Student: A tyrosine on one of the target's helices meets five antibody side chains at once. The target is a bacterial PepSY domain-containing protein, possibly just one domain of it, and the binder is an Fv.

Target: MNTGTTSMQGVLTTVSVSGAFLKKCMNDSEKAKYLEENLAALPDCASYAVSHAQGTLTSISYEIDANGNITGISSGTNDPDGKIAKENAERRAKEKKAAEEKAAERRKEKKAEEEKAAERRAERKERMADF

Starting design: VH: QVKLVESGGGVVQPGRSLRLSCEASGFSVMLSMMHWVRQAPGKGLEWVAVISHFIGDKYYADSVKGRFTISRDNSKNTVFMQMDSLRAEDTAVYYCHRFFKTSKGEKNYWGQGTLVTVSS VL: DIQMTQSPSTLSASVGDRVTITCRASQSISDDLAWYQQKAGKAPKLLIYKASSLQSGVPSRFSGSGSETDFTLTISSLQPDDVATYYCQQDYSLPLTFGQGTKVEIK

In silico complex, binder last:
């Protein structure tokens, strides 16, 4: 197994690829592209899993076997009543709303700056036309 | 190379059912947000449904809620859409659609579509 | 639901003309807007993502601009190969929604 570990969305993410599959990729560009395509999608997948896992997600492990079959295993704290998952969903909704509000405020500020600049250009044009 | 192939379209009477399939190659459908988008003849594009990657949460356009069901079979690398209680306004080409963001851009894929005609 | 309104519905121009298509969202969508080209009988093709980023393999005569609610697709010099219908789409929130389309024709 050839293993890489990184943090994706604040969760330790491990990707293990069979040495046998890697050898096939060296001699088969279609298998290499398949591997690359799936690896490129993993950050989006990890982000979604963090947002929707039951309980608090602590790690994700992806395993690619000799035939290129992919499996995912996640681990986290036990949440038999769904309480942690519900609390996490509420927290994520709050965080998303706050981020959206902050991003909207930044865009509003940028738009106001652009409007101010446009007004100054129009005022300059008017003054020049009077001369 | 990434490929999406839709099938299962046809001509059916109102009130009947159809099941569409989207067979994928070059990637795993378990690791993708997989969408259905439709286009009525001579009309624009309309998003229909999505199944989320990994968890498999499902979301639907209001026009199809309660009638259409998206699903997937990871062992066949295939996404399905079960279409029940079909109406004339469901007549469209149905596209399987996949996209995701990367650090260097966006990957965006469409199948060639499958035609569903609902008429008497 | 976020409504996407395109203008114009149909556009006729000569080869070499600068063509501008606009798209307005009913609420802010940040820069989460894509532009698609669709030729008759074919699936849509992505041109622009994130309002202004050119997709790989798309000719540089295509460009996108705008943010929040007002977006523009520009073809700097119309070519015969650009005869198609163009759609904007927001991917800010579900349901994903498309503009009604702009059909571009050569005079």
């Amino acid at each position: 197994m050839n293993t890489g570990t990184t943090s994706m969305q604040g969760v330790l993410t491990t990707v293990s690829v069979s040495g046998a599959f890697l050898k096939k990729c060296m001699n088969d560009s279609e298998k290499a592209k398949y591997l690359e395509e799936n690896l490129a999608a993993l950050p989006d997948c990890a982000s979604y899993a963090v947002s929707h896992a039951q309980g608090t997600l602590t790690s994700i492990s992806y395993e690619i076997d000799a035939n290129g079959n992919i499996t995912g295993i996640s681990s986290g704290t036990n949440d038999p009543d769904g309480k942690i998952a519900k609390e996490n969903a509420e927290r994520r909704a709050k965080e998303k709303k706050a981020a959206e509000e902050k991003a909207a405020e930044r865009r509003k500020e940028k738009k106001a700056e652009e409007e101010k600049a446009a007004e100054r250009r129009a005022e300059r044009k008017e003054r020049m036309a009077d001369f | 190379q990434v490929k999406l192939v839709e099938s299962g379209g046809g001509v059916v009477q109102p009130g009947r059912s159809l099941r569409l399939s989207c067979e994928a190659s070059g990637f795993s459908v378990m690791l993708s947000m997989m969408h259905w988008v439709r286009q009525a003849p001579g009309k624009g594009l309309e998003w229909v449904a999505v199944i989320s990657h990994f968890i498999g949460d499902k979301y639907y356009a209001d026009s199809v809620k309660g009638r259409f069901t998206i699903s997937r079979d990871n062992s066949k690398n295939t996404v399905f859409m079960q279409m029940d209680s079909l109406r004339a306004e469901d007549t469209a080409v149905y596209y399987c659609h996949r996209f995701f963001k990367t650090s260097k851009g966006e990957k965006n894929y469409w199948g060639q579509g499958t035609l569903v005609t609902v008429s008497s | 639901d976020i409504q996407m309104t395109q203008s114009p519905s149909t556009l006729s121009a000569s080869v070499g003309d600068r063509v501008t298509i606009t798209c307005r969202a009913s609420q802010s969508i940040s820069d989460d807007l894509a532009w698609y080209q669709q030729k008759a009988g074919k699936a849509p093709k992505l041109l622009i993502y994130k309002a202004s980023s050119l997709q790989s393999g798309v000719p540089s005569r295509f460009s996108g601009s705008g943010s929040e609610t007002d977006f523009t697709l520009t073809i700097s010099s119309l070519q015969p190969d650009d005869v198609a219908t163009y759609y904007c789409q927001q991917d800010y929130s579900l349901p994903l929604t498309f503009g009604q389309g702009t059909k571009v024709e050569i005079k």

Tutor: That is Tyr48. Nearby helical residues include Glu37 and Cys45, with strands alongside. Numbering is sequential along each chain; HC and LC mark the antibody's heavy and light chains, and unmarked residues are the target's. Every structure and outcome here is predicted, and no binding has been measured.

Student: The starting design is our incumbent. What about HC Ser52→Glu + HC Phe54→Arg? In CDR-H2, the serine hydrogen-bonds to Tyr48, and the phenylalanine lies against Ala49 and Gly72.

Tutor: That is a large predicted loss, with no reliable binding pose. Two charged side chains probably suit this mostly nonpolar patch poorly.

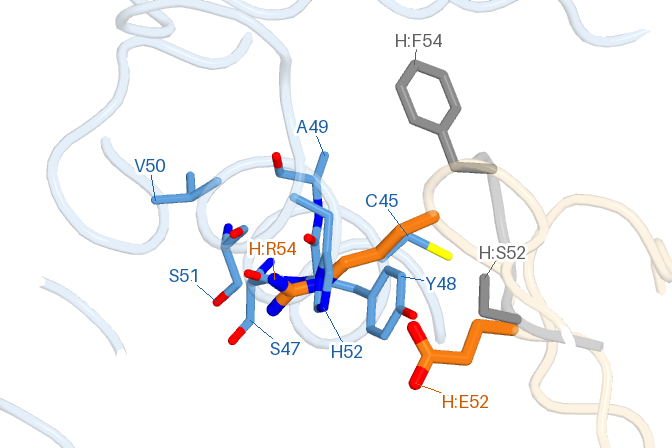
HC Ser52→Glu + HC Phe54→Arg near Tyr48 and Ala49, with old side chains gray, new ones orange and target residues blue. The close-ups each come from a single predicted structure, whose polar contacts are dashed; the text follows the consensus of the predictions, so the two can differ.

Student: Next is HC Ile55→Gly + HC Phe100→Ile + HC Tyr109→Asn. The isoleucine touches Tyr48. In CDR-H3, the phenylalanine covers Glu37, Ala40 and Ala41, and the tyrosine hydrogen-bonds to Glu37.

Tutor: Predicted binding is sharply reduced, and the antibody's placement becomes uncertain. Alanines leave a flat helical surface, which a ring may cover better than isoleucine does, but all three positions lose bulk together.

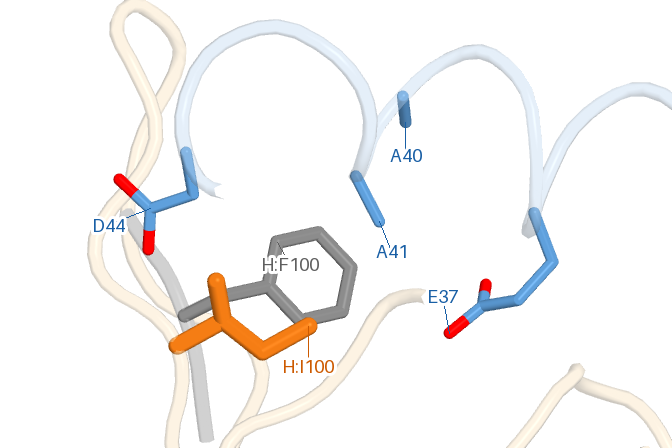
HC Phe100→Ile beside Glu37, Ala40 and Ala41.

Student: And HC Ser32→Phe + HC Met33→Tyr + HC Ile55→Gly? The CDR-H1 serine grazes Cys45, while the other two rest on Tyr48.

Tutor: Predicted binding is improved, so this candidate becomes the incumbent. HC Phe32 settles on Glu37 and Ala41, HC Tyr33 only brushes Tyr48, and HC Gly55 has no lasting contact. The pose shifts, bringing HC His53 against Asp44 and HC Phe54 against Cys45. The ring at HC 32 plausibly covers more helix, though its contribution isn't isolated.

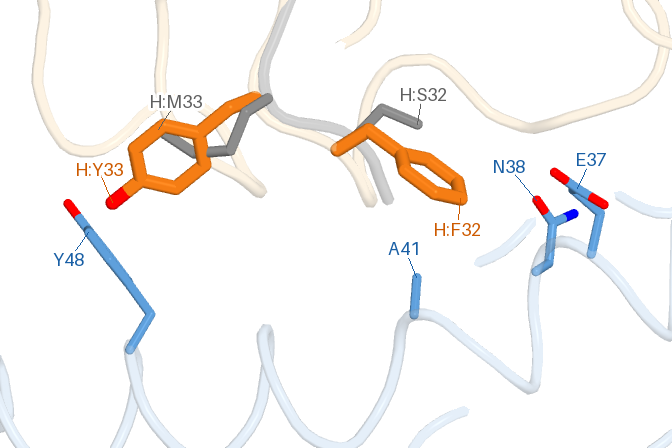
HC Ser32→Phe + HC Met33→Tyr with Glu37, Ala41 and Tyr48.

Student: From there, HC Ser28→Leu + HC Phe54→Met + HC Phe100→Arg? The serine's backbone hydrogen-bonds to Asn38. HC Phe54 now touches Cys45, Tyr62, Thr71 and Gly72, and HC Phe100 covers Ala40 and Ala41.

Tutor: It is predicted to be very damaging, leaving no convincing pose. Methionine is hydrophobic but has no flat face, and arginine brings charge to the alanines; either could matter.

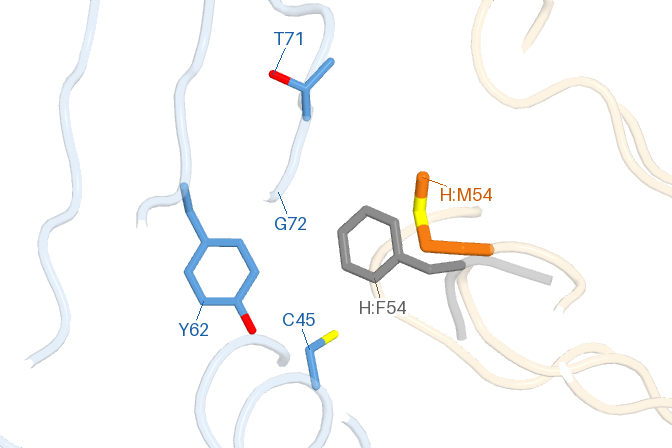
HC Phe54→Met among Cys45, Tyr62, Thr71 and Gly72.

Student: How about HC Ser28→Asn + HC Lys104→Ile + HC Lys107→Phe? The serine has that bond to Asn38, HC Lys104 has no stable contact, and HC Lys107 forms a salt bridge with Glu37.

Tutor: Those are expected to hurt badly, and the binding mode is unresolved. Phenylalanine cannot pair with a carboxylate as lysine does, which is one likely cost.

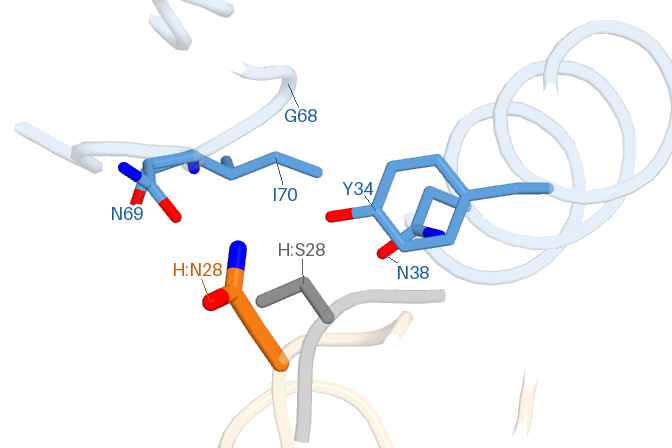
HC Ser28→Asn near Tyr34, Asn38 and Ile70.

Student: Consider HC Phe32→Tyr + HC Tyr33→Leu + HC Arg98→Lys. They respectively cover Glu37 and Ala41, brush Tyr48, and form a second salt bridge with Glu37.

Tutor: The predicted loss is large, with no dependable pose. Lysine keeps the charge but lacks arginine's reach and paired hydrogen bonds, and the added hydroxyl at HC 32 may be awkward to bury.

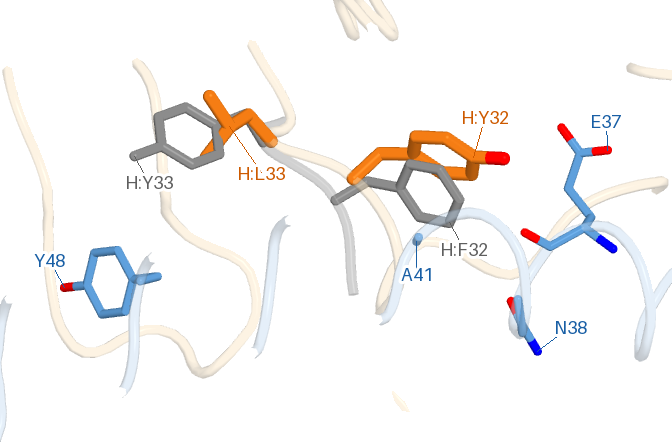
HC Phe32→Tyr + HC Tyr33→Leu with Glu37, Ala41 and Tyr48.

Student: What of HC Lys107→Val + LC Ser28→Trp? The lysine pairs with Glu37; the CDR-L1 serine makes no steady contact.

Tutor: Predicted binding falls steeply, and no clear pose emerges. Removing this lysine's salt bridge is again the simplest explanation, though the bulky tryptophan could contribute.

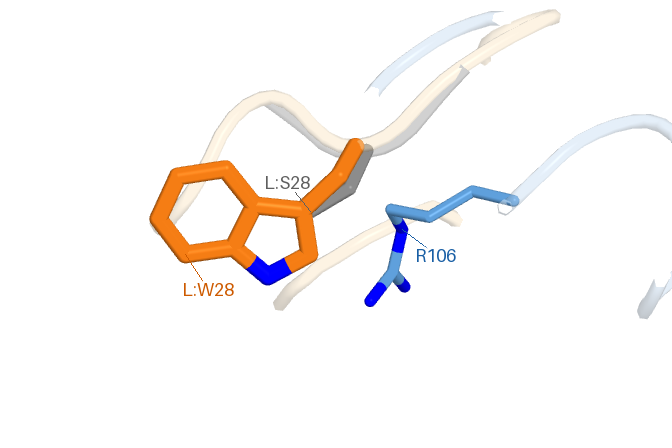
LC Ser28→Trp with the target's Arg106.

Student: Then HC Gly26→Pro + HC Phe54→Trp? The glycine skims Tyr34 and Glu37, and the phenylalanine sits between Cys45 and the strands.

Tutor: The pair is predicted to be highly damaging, with the complex poorly defined. Tryptophan may be too large for that space, or proline may force a backbone shape that CDR-H1 cannot accommodate.

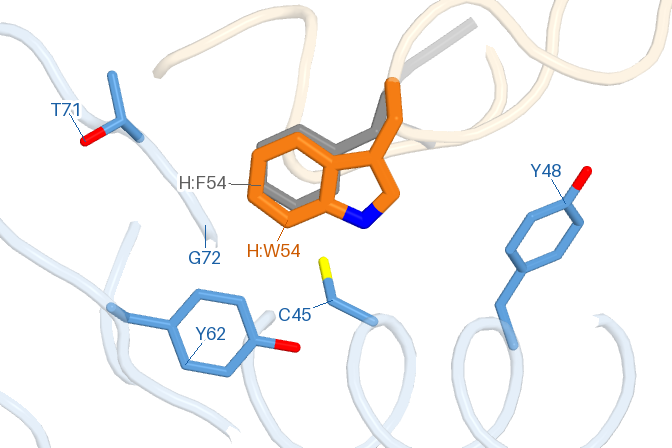
HC Phe54→Trp among Cys45, Tyr48, Tyr62 and Gly72.

Student: Take HC Leu31→Pro + HC His53→Asn + HC Glu106→Leu. The leucine nestles among Asn38, Leu42, Cys45 and Ile70. The histidine touches Asp44, Cys45 and Tyr48, while the glutamate has no regular partner.

Tutor: That gives a heavy predicted loss and no trustworthy pose. I suspect the proline, which shortens a well-packed hydrophobic side chain and constrains the loop.

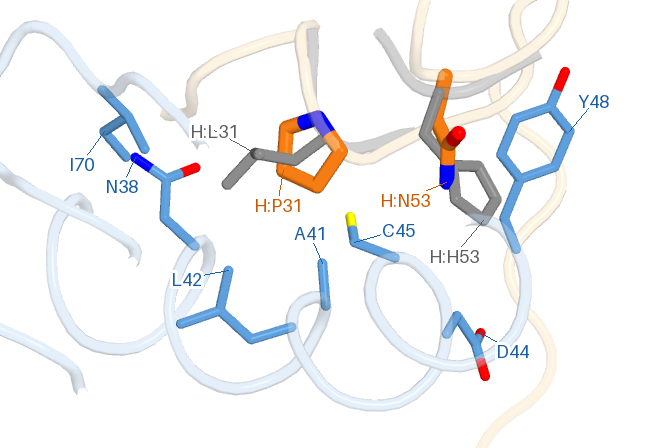
HC Leu31→Pro + HC His53→Asn near Leu42, Asp44, Cys45 and Ile70.

Student: And HC Ser28→Ile + HC Phe54→Gln + HC Arg98→Tyr? These hold the backbone bond to Asn38, the packing against Cys45 and the strands, and a salt bridge with Glu37.

Tutor: Predicted binding is greatly reduced, with no settled placement. Giving up both an aromatic contact and a charge pair probably costs too much.

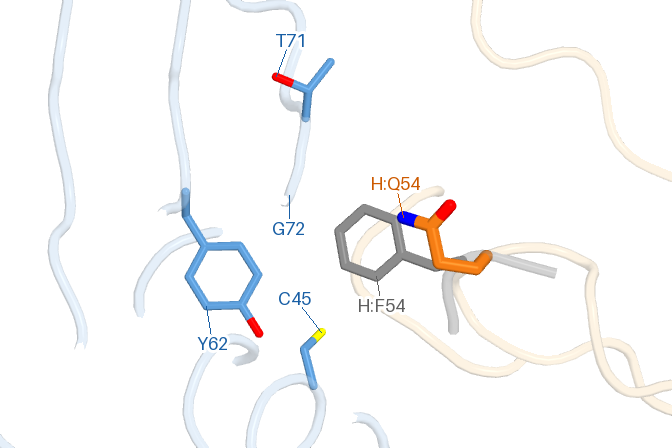
HC Phe54→Gln beside Cys45, Tyr62, Thr71 and Gly72.

Student: What happens with HC Ser52→Gly + HC Asp57→Thr + HC Tyr109→Trp? The first two hydrogen-bond to Tyr48, and the tyrosine now just grazes Glu37.

Tutor: They are expected to hurt considerably, and the pose is uncertain. Glycine has no hydroxyl and threonine no carboxylate, so the polar network around Tyr48 may unravel.

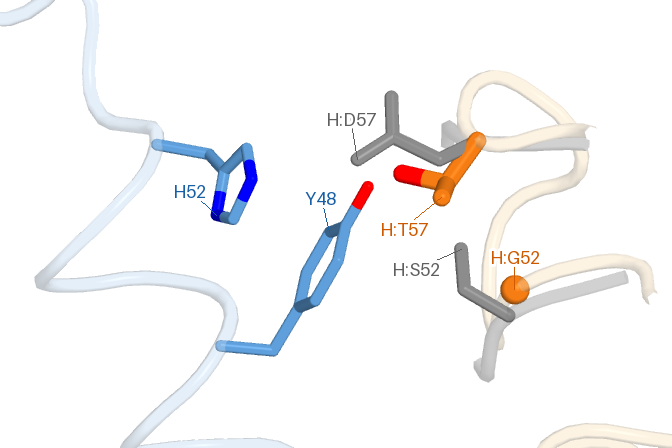
HC Ser52→Gly + HC Asp57→Thr near Tyr48 and His52.

Student: Now HC Gly26→Phe + HC Gly56→Asn + LC Ser28→Gly. HC Gly26 skims Tyr34 and Glu37, HC Gly56 skims Tyr48, and the serine has no steady contact.

Tutor: This is a predicted loss, though a more moderate one. HC Phe26 reaches Glu30, HC Asn56 rests on Tyr48, and LC Gly28 still has no partner. However, the backbone of framework residue HC Gln1 loses its hydrogen bond to Glu30, and HC Phe54 leaves Gly72. The new contacts seem to displace more useful ones.

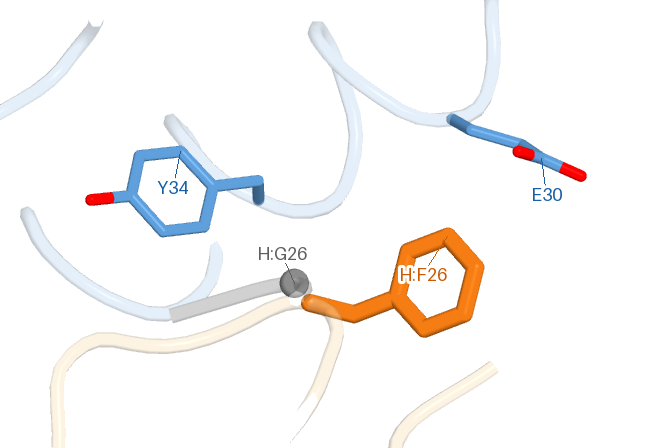
HC Gly26→Phe beside Glu30 and Tyr34.

Student: How does HC Phe32→Thr + HC Phe100→Tyr + LC Ser28→Trp fare? The rings cover Glu37, Ala40 and Ala41 between them, and the serine lacks a stable contact.

Tutor: Predicted binding drops markedly, without a credible pose. Both heavy-chain substitutions bring hydroxyls toward the alanine patch, and threonine covers less of it, which may explain the drop.

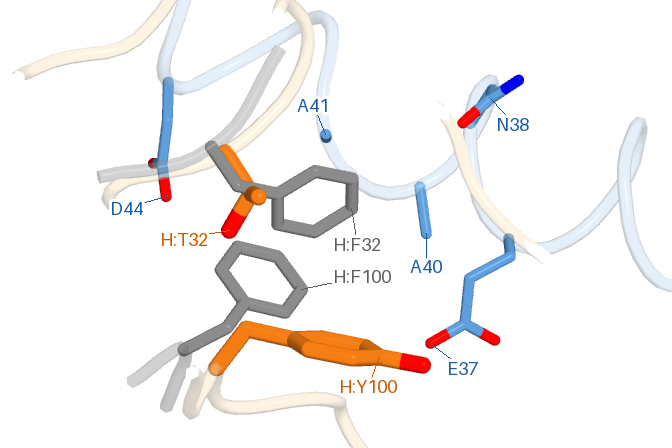
HC Phe32→Thr + HC Phe100→Tyr near Glu37, Ala40 and Ala41.

Student: What about HC Tyr33→Met + HC Lys104→Gly? The tyrosine only brushes Tyr48, and the lysine has no lasting contact.

Tutor: This candidate is predicted to be advantageous and becomes the incumbent. The restored methionine also only brushes Tyr48, and the glycine has no partner, so their own contacts don't explain the gain. The pose shifts, however: HC His53 now hydrogen-bonds to Asp44, and HC Phe100 leans against it. The effect may be indirect, through how the loops sit.

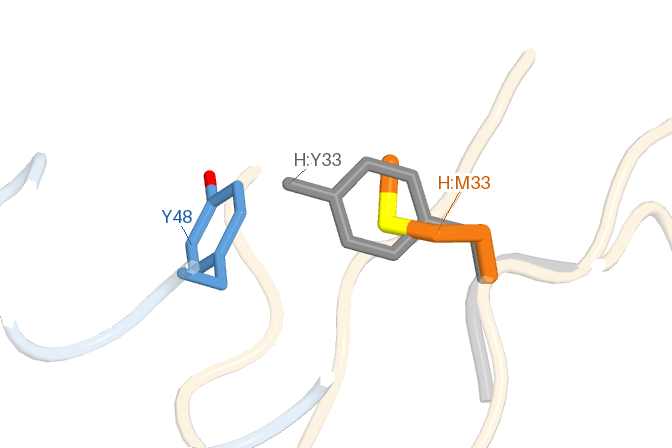
HC Tyr33→Met beside Tyr48.

Student: On that design, HC Ser28→Leu + HC Arg98→Leu? The serine's backbone still bonds to Asn38, and the arginine still pairs with Glu37.

Tutor: A large predicted loss follows, with no reliable pose. Leucine cannot replace the salt bridge. A backbone bond could in principle survive substitution, but a bulkier side chain at HC 28 might push the loop away.

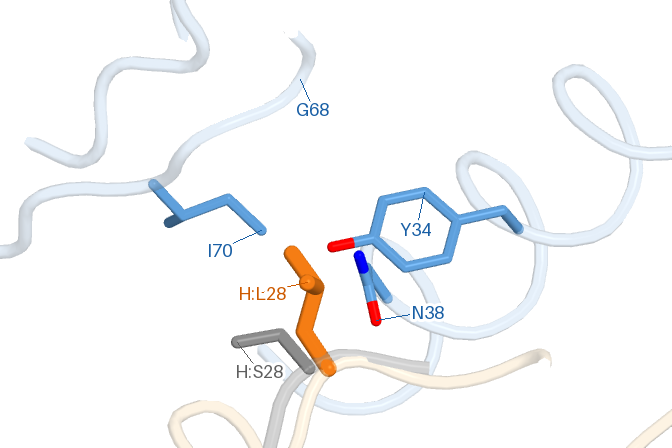
HC Ser28→Leu near Tyr34, Asn38 and Ile70.

Student: And HC Met30→Tyr + HC His53→Asn + HC Thr102→Ser? The methionine lies on Ile70. The histidine bonds to Asp44 and touches Cys45 and Tyr48, while the threonine has no steady partner.

Tutor: The set is predicted to be severely damaging, and the placement is unclear. A rigid tyrosine may fit against the strand less easily than flexible methionine, though the three effects can't be separated.

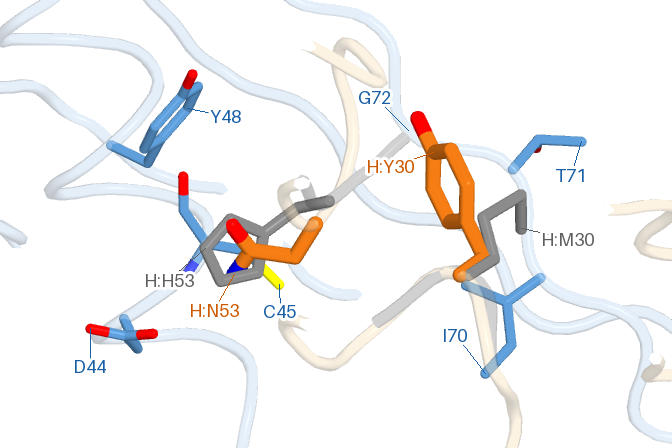
HC Met30→Tyr + HC His53→Asn with Asp44, Cys45, Tyr48 and Ile70.

Student: What of HC His53→Asn + HC Gly55→Val + HC Glu106→Leu? The histidine has those same contacts, and neither of the others has a stable one.

Tutor: That is a predicted gain, giving a new incumbent. HC Asn53 hydrogen-bonds to the backbone of Asp44 and touches Cys45. HC Val55 lies on Tyr48 and Ala49, while HC Leu106 has no steady contact. As the pose shifts, HC Met30 reaches Thr71, HC Leu31 reaches Tyr62, and HC Phe32 regains Glu37. Valine plausibly supplies hydrophobic packing that glycine couldn't. HC Asn53 also appears in two losing candidates, and HC Leu106 in one, so their companions there may be responsible.

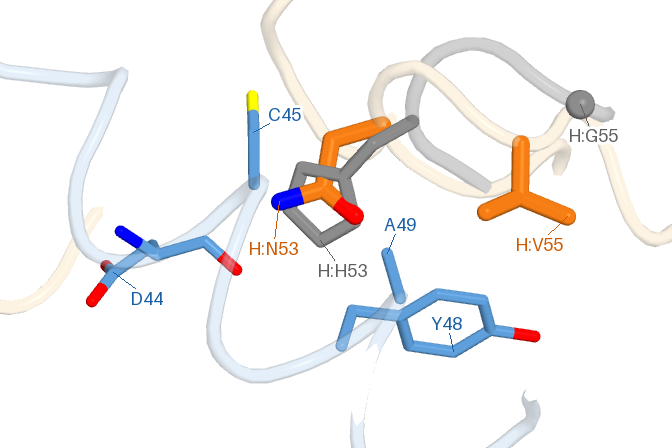
HC His53→Asn + HC Gly55→Val with Asp44, Cys45, Tyr48 and Ala49.

Student: Which design is best overall?

Tutor: This incumbent, with a confidently modelled interface and predicted binding far better than the start's. Its net substitutions are HC Ser32→Phe + HC His53→Asn + HC Ile55→Val + HC Lys104→Gly + HC Glu106→Leu.

Final design: VH: QVKLVESGGGVVQPGRSLRLSCEASGFSVMLFMMHWVRQAPGKGLEWVAVISNFVGDKYYADSVKGRFTISRDNSKNTVFMQMDSLRAEDTAVYYCHRFFKTSGGLKNYWGQGTLVTVSS VL: DIQMTQSPSTLSASVGDRVTITCRASQSISDDLAWYQQKAGKAPKLLIYKASSLQSGVPSRFSGSGSETDFTLTISSLQPDDVATYYCQQDYSLPLTFGQGTKVEIK

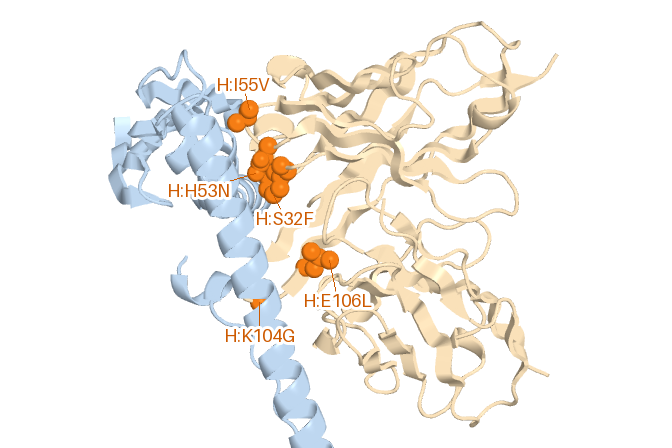
The final complex, with the target pale blue, the binder pale orange and side chains that differ from the start as orange spheres.

Student: So what does this target want from a binder?

Tutor: The heavy chain carries the interface. The predictions favor hydrophobic side chains between helix and strands: HC Met30, HC Leu31 and HC Phe54. They favor HC Phe32 and HC Phe100 over the Ala40 and Ala41 patch, and positive HC Arg98 and HC Lys107 beside Glu37. Tyr48 suits packing from HC Ser52 and HC Val55, with hydrogen bonds from HC Asp57 and HC Tyr59. Small polar residues fit at HC Ser28 and HC Asn53, bonding to Asn38 and Asp44.

They disfavor removing either salt bridge, replacing those three phenylalanines even with other aromatics, enlarging HC Ser28, and putting proline in CDR-H1. Every candidate combines substitutions, so each individual preference remains an inference.